Researcher: The target is FlgB, a flagellar basal-body rod protein from Parvularcula: MLPNPSLLGLASAMARHAGHVHAVTADNVARADMRGAKAKEAARFGDALRGEPLQAKESRNPISLDSQLVRMAQNAGRHDAAITVWTKTLDLMRLAAGSPR

The starting binder is a nanobody: QVQLVESGGGLVQAGGSLRLSCAASGSISSFNLLGWYRQAPGKQRELVAVIVRQRIPEYADSVEGRSTISSDNAKNTVYLQLSSLKPEDTAVYYCNAIRISSRSSDSIAIYWGQGTQVTVSS

Folding the sequences together gives this model.
């Protein structure tokens, strides 16, 4: 039985969104000691799922360095999982379709 | 080998709520991704919600704000709470679990349930 193609869609969206979140959190961390800096918010996961452009927007919230660092670490786990699901799902699809030998 | 069994589907009026359950035959604490997908007649299976390492939920836009994915390690069960149900939520809902291992022979394991029907009447 072939792996469900929707897993490829999940993995692609997660990888793209995780890259975006990383960029947003890295920018917030870089600005965290600047007086008056406001945290940027990453685009929603649903935008990535639909293939929409991912754009950060400025929030009203000050930057919490600790919160950004925690988010960055959690996001790295999301990215790693997405890449692994992507590559292994493709491998499983090759096995289900029959390897050339 | 893990078996996933969904329950909690049924017929519900628009605006109503349901909680779907997915009971696993083994520990869910080892799964990197636990999720819910749905497939309406004539459509491709689509993501509804996923939770990463049982900590970080992500939702499709169509259900964001009116759904909650969660898990209970003691019961080895994954839940999807759906509220403000709409006729377009009518579908078969599938539980999915993905375990990623560093061991060479089982580096990724993917499990699917058999599905539970949700029908939302207008």
């Amino acid at each position: 039985m072939l792996p469900n193609p929707s897993l490829l869609g999940l993995a692609s969206a997660m990888a793209r969104h995780a890259g975006h979140v990383h960029a947003v959190t890295a920018d917030n961390v870089a600005r965290a000691d600047m007086r008056g800096a406001k945290a940027k918010e990453a685009a929603r996961f649903g935008d990535a799922l639909r293939g929409e452009p991912l754009q950060a927007k400025e929030s009203r919230n000050p930057i919490s360095l600790d919160s950004q660092l925690v988010r960055m670490a959690q996001n790295a786990g999301r990215h790693d999982a997405a890449i692994t699901v992507w590559t292994k799902t493709l491998d499983l699809m090759r096995l289900a379709a029959g390897s050339p030998r | 080998q893990v078996q996933l069994v969904e329950s909690g589907g049924g017929l519900v009026q628009a605006g109503g709520s349901l909680r779907l359950s997915c009971a696993a035959s083994g520990s869910i604490s080892s799964f990197n991704l636990l999720g819910w997908y749905r497939q309406a007649p004539g459509k491709q299976r689509e993501l509804v919600a996923v939770i990463v390492r049982q900590r970080i939920p992500e939702y499709a836009d169509s259900v964001e704000g009116r759904s909650t994915i969660s898990s209970d390690n003691a019961k080895n069960t994954v839940y999807l709470q759906l509220s403000s149900l709409k006729p377009e939520d009518t579908a078969v809902y599938y539980c999915n679990a993905i375990r990623i291992s560093s061991r060479s022979s089982d580096s990724i394991a993917i499990y699917w349930g058999q599905g539970t029907q949700v029908t939302v009447s207008s």

With each chain numbered sequentially, what does the site look like?

Modeller: It is mostly helical. The target offers nonpolar side chains at L7, L10, M14, F45, L49, A81 and V85, along with positive charges at R44, R50, R78 and K88. The binder meets them with its three CDR loops and part of its framework. These structures and binding effects are all computed, not measured, and may be mistaken. Each variant is compared with the template, meaning the best design so far.

Researcher: What happens to binding when the binder carries I108->F, in CDR3?

Modeller: Binding is predicted to improve. I108 rests against the target's V85 and K88, and the broader phenylalanine ring reaches T84 too, so it probably covers more of that helix. Elsewhere, the binder's V52 picks up target M14 while its L47 loses target L10. This variant becomes the template.

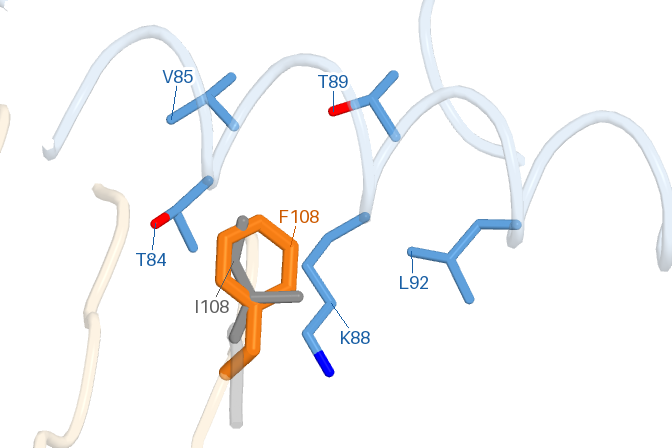
I108->F beside target T84, V85 and K88, with the old side chain gray, the new one orange and target residues blue. Dashes in these pictures mark polar contacts in a single prediction; the text counts only contacts that most of the models share.

Researcher: Does L33->F, in CDR1, make a better or a worse binder?

Modeller: A worse one, in the prediction. L33 only grazes the target's L10 and V85, whereas phenylalanine lies against L10, M14, A81 and V85. That looks like a good hydrophobic match, so the contacts don't explain the decline. Leucine stays.

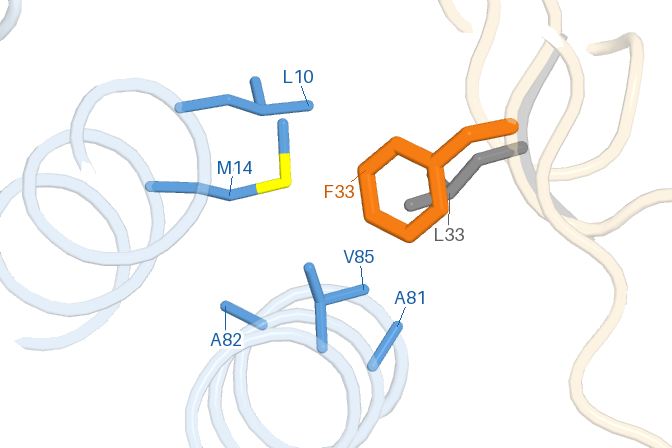
L33->F with target L10, M14, A81 and V85.

Researcher: What's the verdict on V52->T, in CDR2?

Modeller: Unfavorable: much weaker predicted binding, with no reliable bound arrangement. V52 sits against the target's M14 and R78. Threonine has nearly the same shape but trades a methyl for a hydroxyl, which may be costly to bury beside methionine.

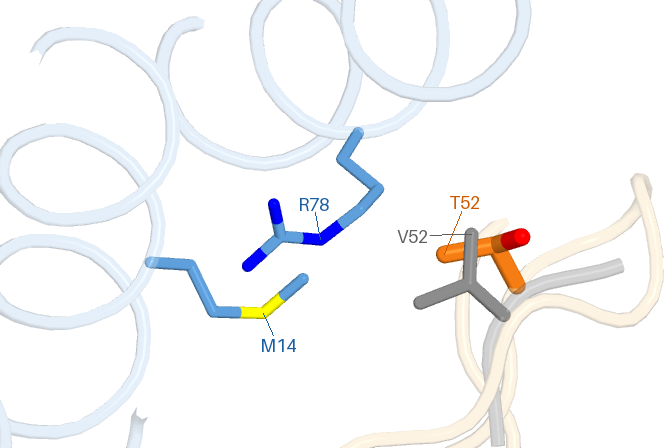
V52->T with target M14 and R78.

Researcher: Will the target be bound less tightly after N96->L and S105->Y, both in CDR3?

Modeller: Yes, far less tightly by prediction, and the binder's placement becomes uncertain. In the template, N96 brushes the target's L7, and S105 makes a backbone hydrogen bond to its K88. Both replacements are bulkier and could disturb the loop, but their effects can't be separated.

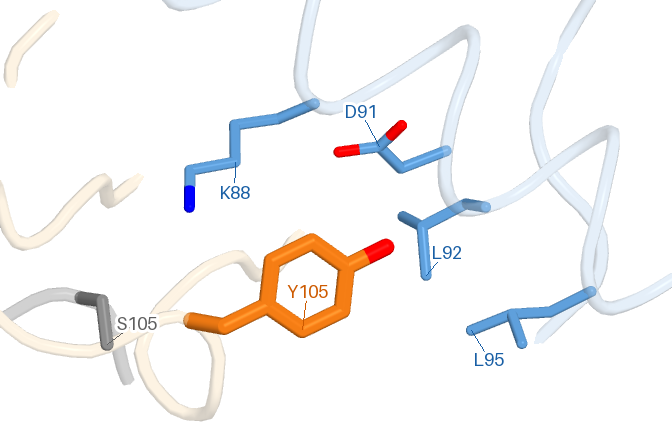
S105->Y with target K88, D91, L92 and L95.

Researcher: I'm thinking about S105->E with F108->W. Worth it?

Modeller: Probably not; binding is predicted to fall sharply, and no convincing complex emerges. Glutamate might seem a natural partner for the target's K88, but the existing bond from S105 uses the backbone. Tryptophan may also be too large for the spot F108 fills on target T84, V85 and K88. Either mutation could be responsible.

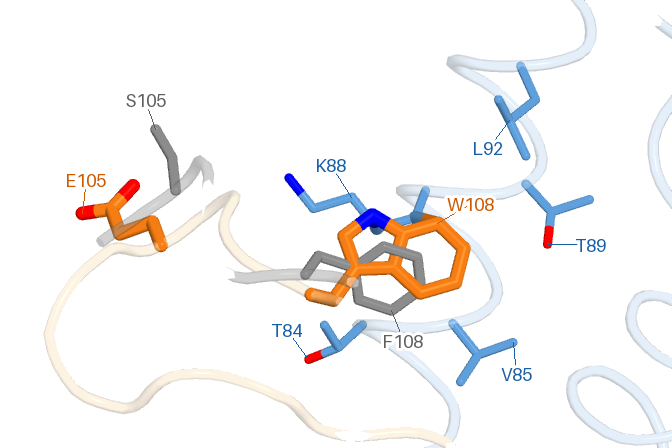
F108->W and S105->E with target T84, V85 and K88.

Researcher: Is S105->T with I110->T, also in CDR3, a gain, a loss or neutral?

Modeller: A large predicted loss, without a dependable pose. I110 covers the target's L7, and a smaller, polar threonine would plausibly do that poorly. Branching at 105 could also upset the backbone bond to target K88, so the cause remains open.

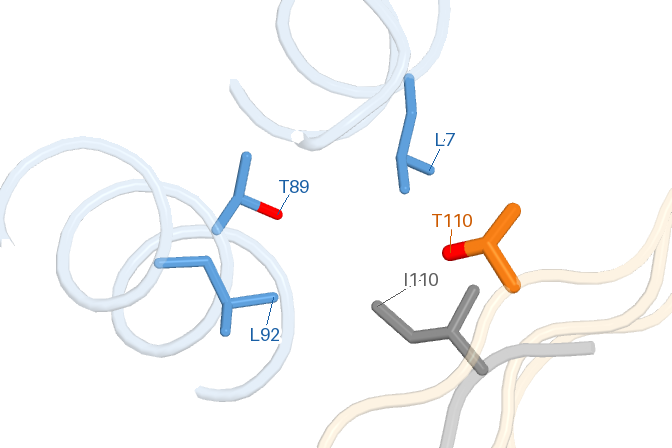
I110->T with target L7, T89 and L92.

Researcher: How does binding respond to I56->A, in CDR2?

Modeller: It is expected to deteriorate greatly, and the binder finds no clear position. I56 leans on the target's Q74 and R78. Although polar at their tips, both have carbon stretches that isoleucine can cover, and alanine is probably too short to reach them.

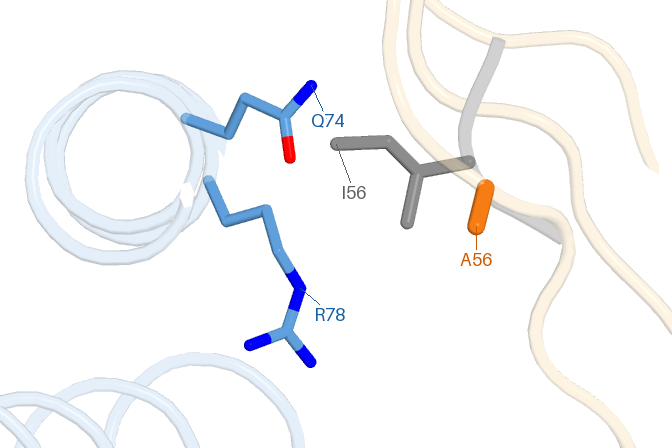
I56->A laid onto the earlier design's pose, with target Q74 and R78.

Researcher: Is the binder better or worse with E58->R, in CDR2?

Modeller: Neither; predicted binding stays comparable. E58 touches the target's F45 and forms a salt bridge with its R78. Arginine reverses that charge, and the binder docks differently, with R58 against target V70. The tie therefore says little about whether the original pose can spare its salt bridge. The template keeps E58.

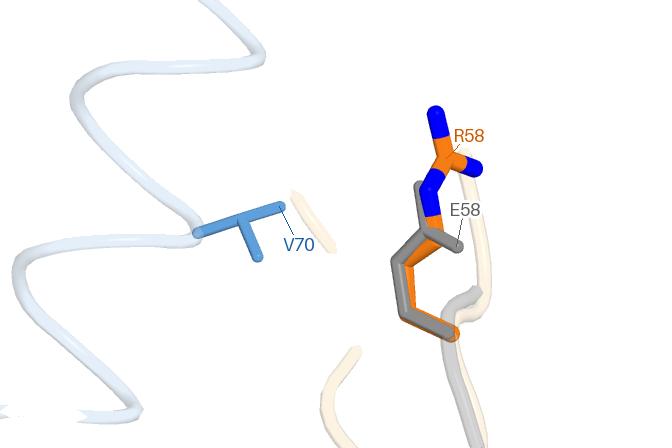
E58->R near target V70, with the old binder laid onto the new pose.

Researcher: And the verdict on I98->T, in CDR3?

Modeller: Strongly unfavorable for predicted binding, with no trustworthy docking. I98 spans the target's L7 and V85, both purely hydrophobic. Threonine likely shortens that reach while adding a hydroxyl that neither side chain can bond with.

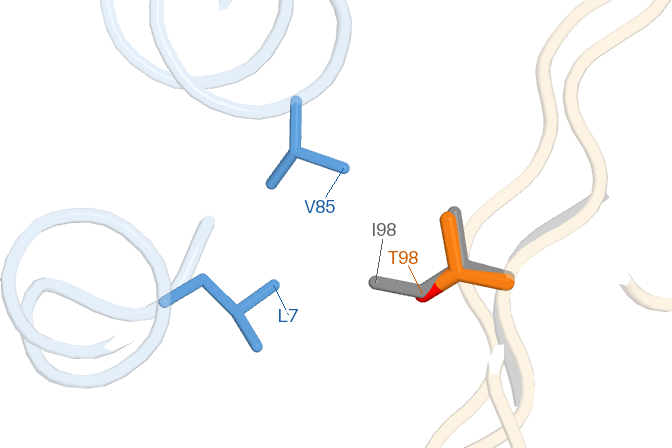
I98->T laid onto the earlier design's pose, with target L7 and V85.

Researcher: Does the grip loosen after I100->T, in the same loop?

Modeller: No, it is predicted to tighten. I100 contacts the target's A81 and T84, and threonine keeps only T84. A polar group may be more comfortable here than at 98, but no new contact accounts for the gain. T100 joins F108 in the template.

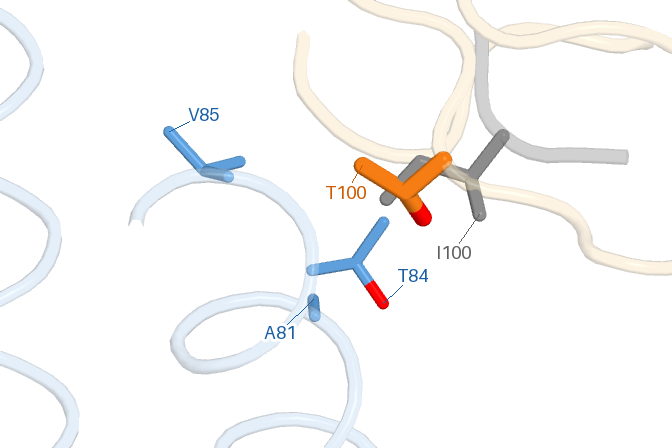
I100->T with target A81, T84 and V85.

Researcher: Is L33->F worth having on this template?

Modeller: Probably not; predicted binding falls. Leucine lightly touches the target's M14 and V85, while phenylalanine presses on L10, A81 and V85. Once again, added contact doesn't translate into improvement, and the reason isn't apparent.

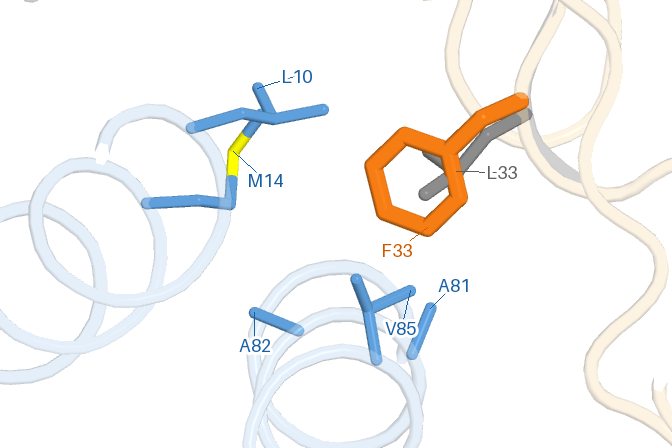
L33->F with target L10, M14, A81 and V85.

Researcher: How would you label V50->T in CDR2 with I110->R: gain, loss or neutral?

Modeller: A heavy predicted loss, leaving the complex poorly defined. V50 skims the target's L10 and M14, and I110 rests on its L7. The pair brings a hydroxyl and a charge to a greasy surface, a plausible mismatch, though neither mutation is tested alone.

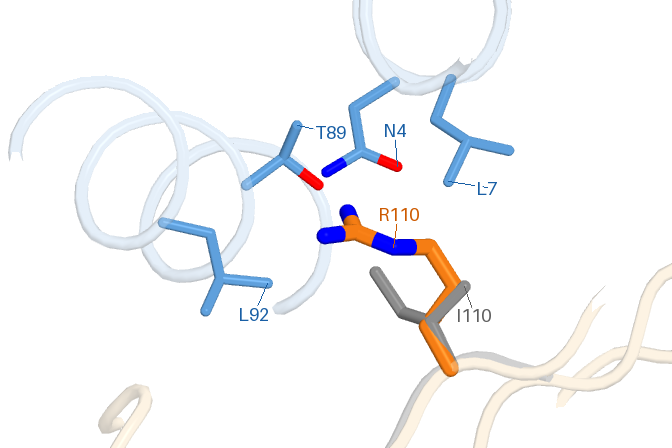
I110->R laid onto the earlier design's pose, with target N4, L7, T89 and L92.

Researcher: What happens with E58->G and N96->Q together?

Modeller: Predicted binding deteriorates badly, and no credible pose remains. Glycine removes the side chain that reaches the target's F45 and R78, and makes the backbone more flexible. Glutamine lengthens a residue that only just meets target L7. The fault could lie with either.

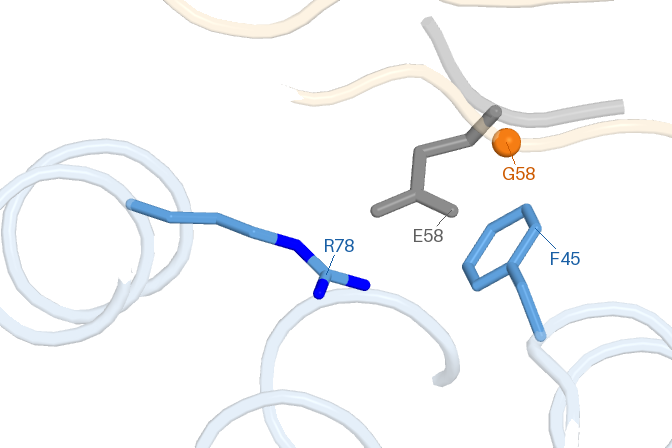
E58->G with target F45 and R78.

Researcher: Does L33->F combined with R53->N, in CDR2, give a better or a worse binder?

Modeller: A better binder, as modelled. Position 33 goes from glancing contact with the target's M14 and V85 to lying against L10, M14, A81 and V85. R53 hardly meets target G77, whereas the shorter asparagine hydrogen-bonds to its backbone. Since L33->F alone loses on this same template, R53->N appears to make the difference, at least alongside F33, perhaps through that bond or by removing a positive charge near target R78. Both mutations carry forward.

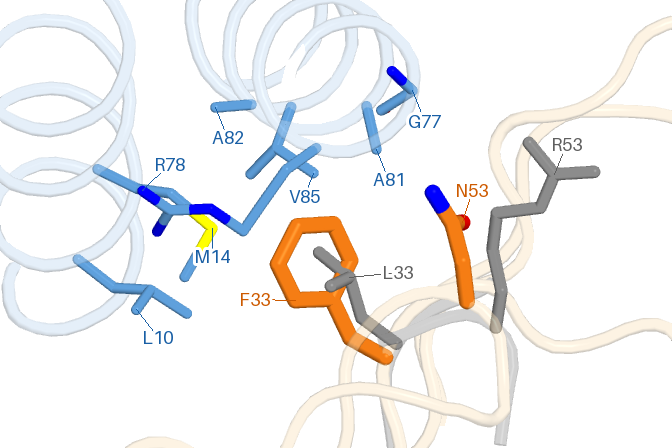
L33->F and R53->N with target L10, M14, G77, A81 and V85.

Researcher: What's the verdict on D106->Q, in CDR3?

Modeller: Indifferent: no real change in predicted binding. Neither side chain makes lasting contact with the target, which probably explains why dropping the charge matters so little. D106 stays.

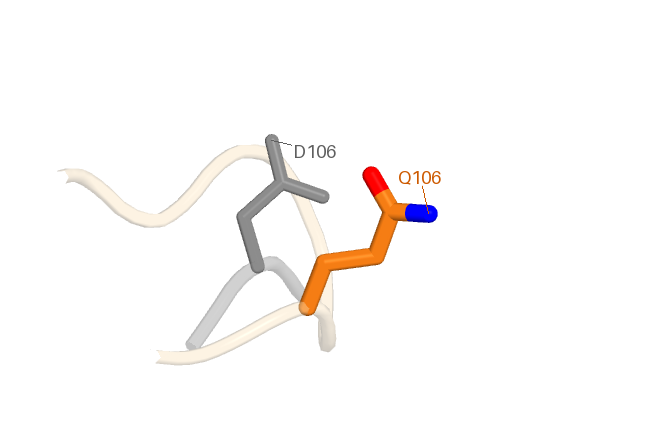
D106->Q, with no target residue close enough to draw.

Researcher: Will the target be held less tightly after V52->W and R55->L, both in CDR2?

Modeller: No, the prediction is more tightly. Valine touches the target's M14 and R78; tryptophan spreads over G77, R78 and A81 and hydrogen-bonds to the backbone of Q74. Tryptophan offers both a flat face and an NH donor, and glycine and alanine leave room for a ring. L55 settles against target Q74, which arginine only brushes.

The neighbors adjust too. The binder's V50 gains target L10 as F33 loses it, I56 trades target R78 for N75, E58 adds a hydrogen bond to target H17, and N53 gives up its bond to G77. The credit belongs to the pair, and both enter the template.

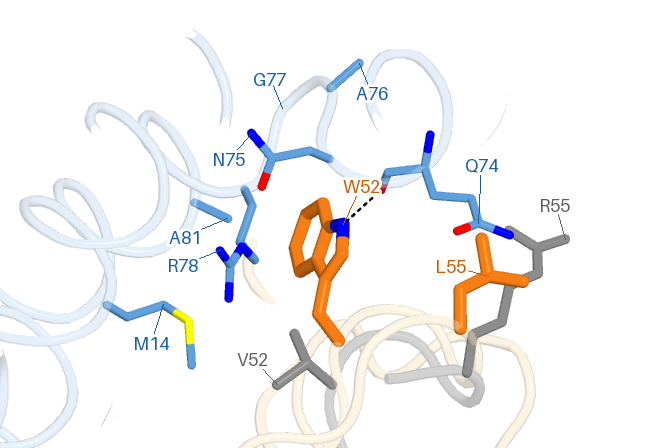
V52->W and R55->L with target M14, Q74, G77, R78 and A81.

Researcher: Is Y59->F, in CDR2, worth making?

Modeller: Not for binding; little change is expected. Both rings sit at the fringe of the target's F45, G46 and L49, so the hydroxyl seems to contribute little. The template keeps tyrosine.

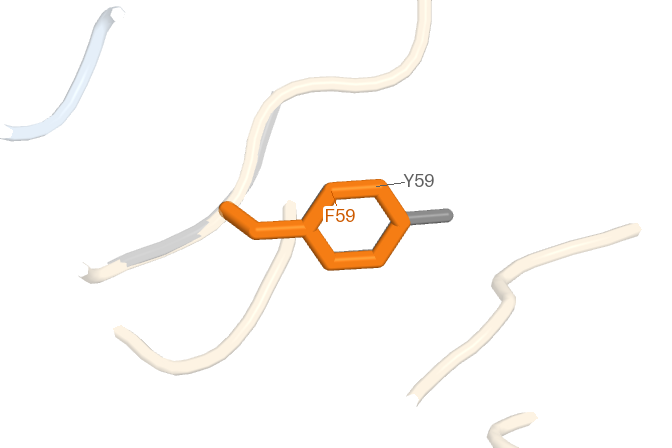
Y59->F, with no target residue close enough to draw.

Researcher: Gain, loss or neutral for W52->E with E58->Q?

Modeller: A large loss in predicted binding. E52 contacts the target's M14 and forms a salt bridge with R78, but tryptophan's bond to Q74 and its cover of G77 and A81 disappear. Q58 keeps target F45 while losing the links to H17 and R78. The binder's L55 and I56 also slip off target Q74 and N75, respectively. Relocating the salt bridge apparently can't repay all that.

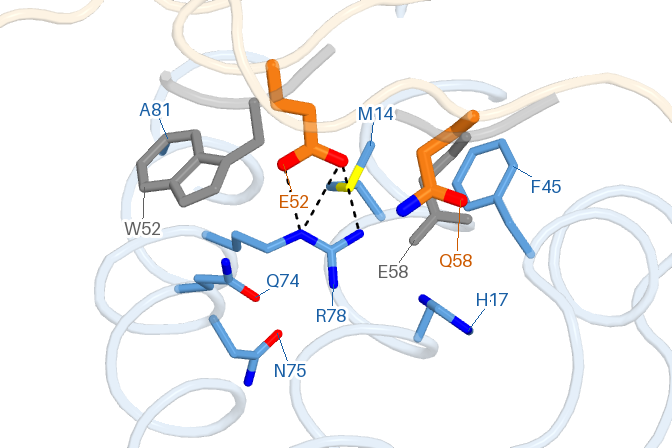
W52->E and E58->Q with target M14, H17, F45, Q74, R78 and A81.

Researcher: What happens to binding with L55->G and I98->L?

Modeller: It is predicted to drop steeply, with the docking left unresolved. Glycine has no side chain to lay against the target's Q74. Leucine at 98 stays hydrophobic but branches differently, and may fit target V85 less well. The two effects can't be told apart, and the template stands.

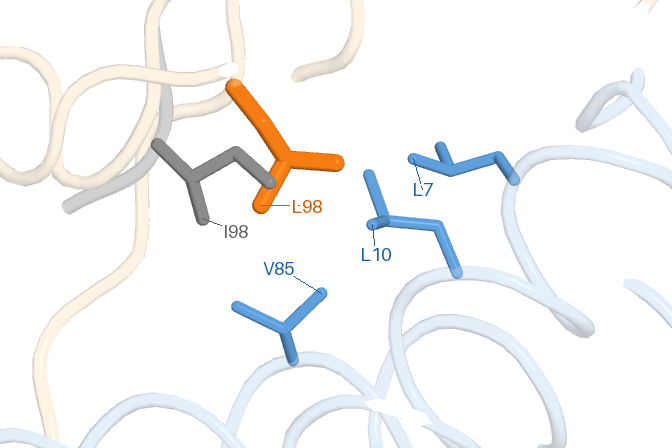
I98->L with target L7, L10 and V85.

Researcher: Which design comes out best overall?

Modeller: The one carrying L33->F, V52->W, R53->N, R55->L, I100->T and I108->F. Its predicted binding is far better than the starting binder's, and its interface is modelled with confidence.

Its sequence is: QVQLVESGGGLVQAGGSLRLSCAASGSISSFNFLGWYRQAPGKQRELVAVIWNQLIPEYADSVEGRSTISSDNAKNTVYLQLSSLKPEDTAVYYCNAIRTSSRSSDSFAIYWGQGTQVTVSS

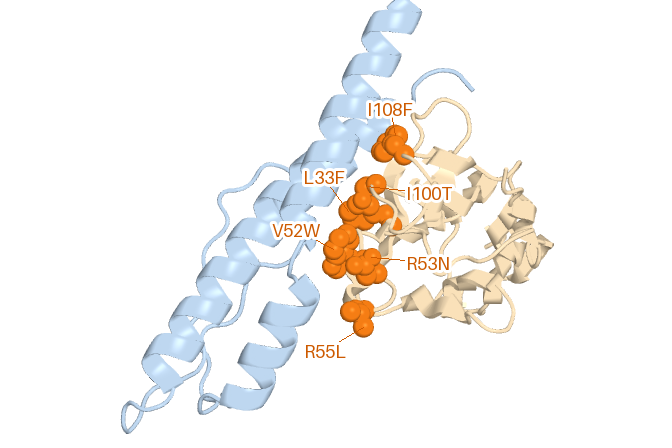
The whole final complex, with the target pale blue, the binder pale orange and side chains that differ from the start as orange spheres.

Researcher: So what does this target want from a binder?

Modeller: The predictions favor broad nonpolar cover. The binder's I98, I110 and F108 lie over target V85, L7 and the T84 to K88 stretch, while L47 and V50 meet L10, and framework Y37 and W112 meet the region around L7. Along target Q74 to A81, they favor W52 together with L55, and a substantial side chain such as isoleucine at 56. F33 covers target M14, A81 and V85, but features in a gain only when paired with N53.

Polar groups suit particular places: threonine at 100, glutamate at 58 facing target H17 and R78, and the unvaried framework D61 and E64 facing target R44 and R50. The mutations at 59 and 106 make little difference.

The predictions argue against threonine at 52 or 98 and alanine at 56. With less certainty, because these come from paired mutations, they also discourage polar residues at 50 and 110, replacing S105 or N96, and stripping the side chain from 55 or 58. Extra contact alone does not ensure better predicted binding.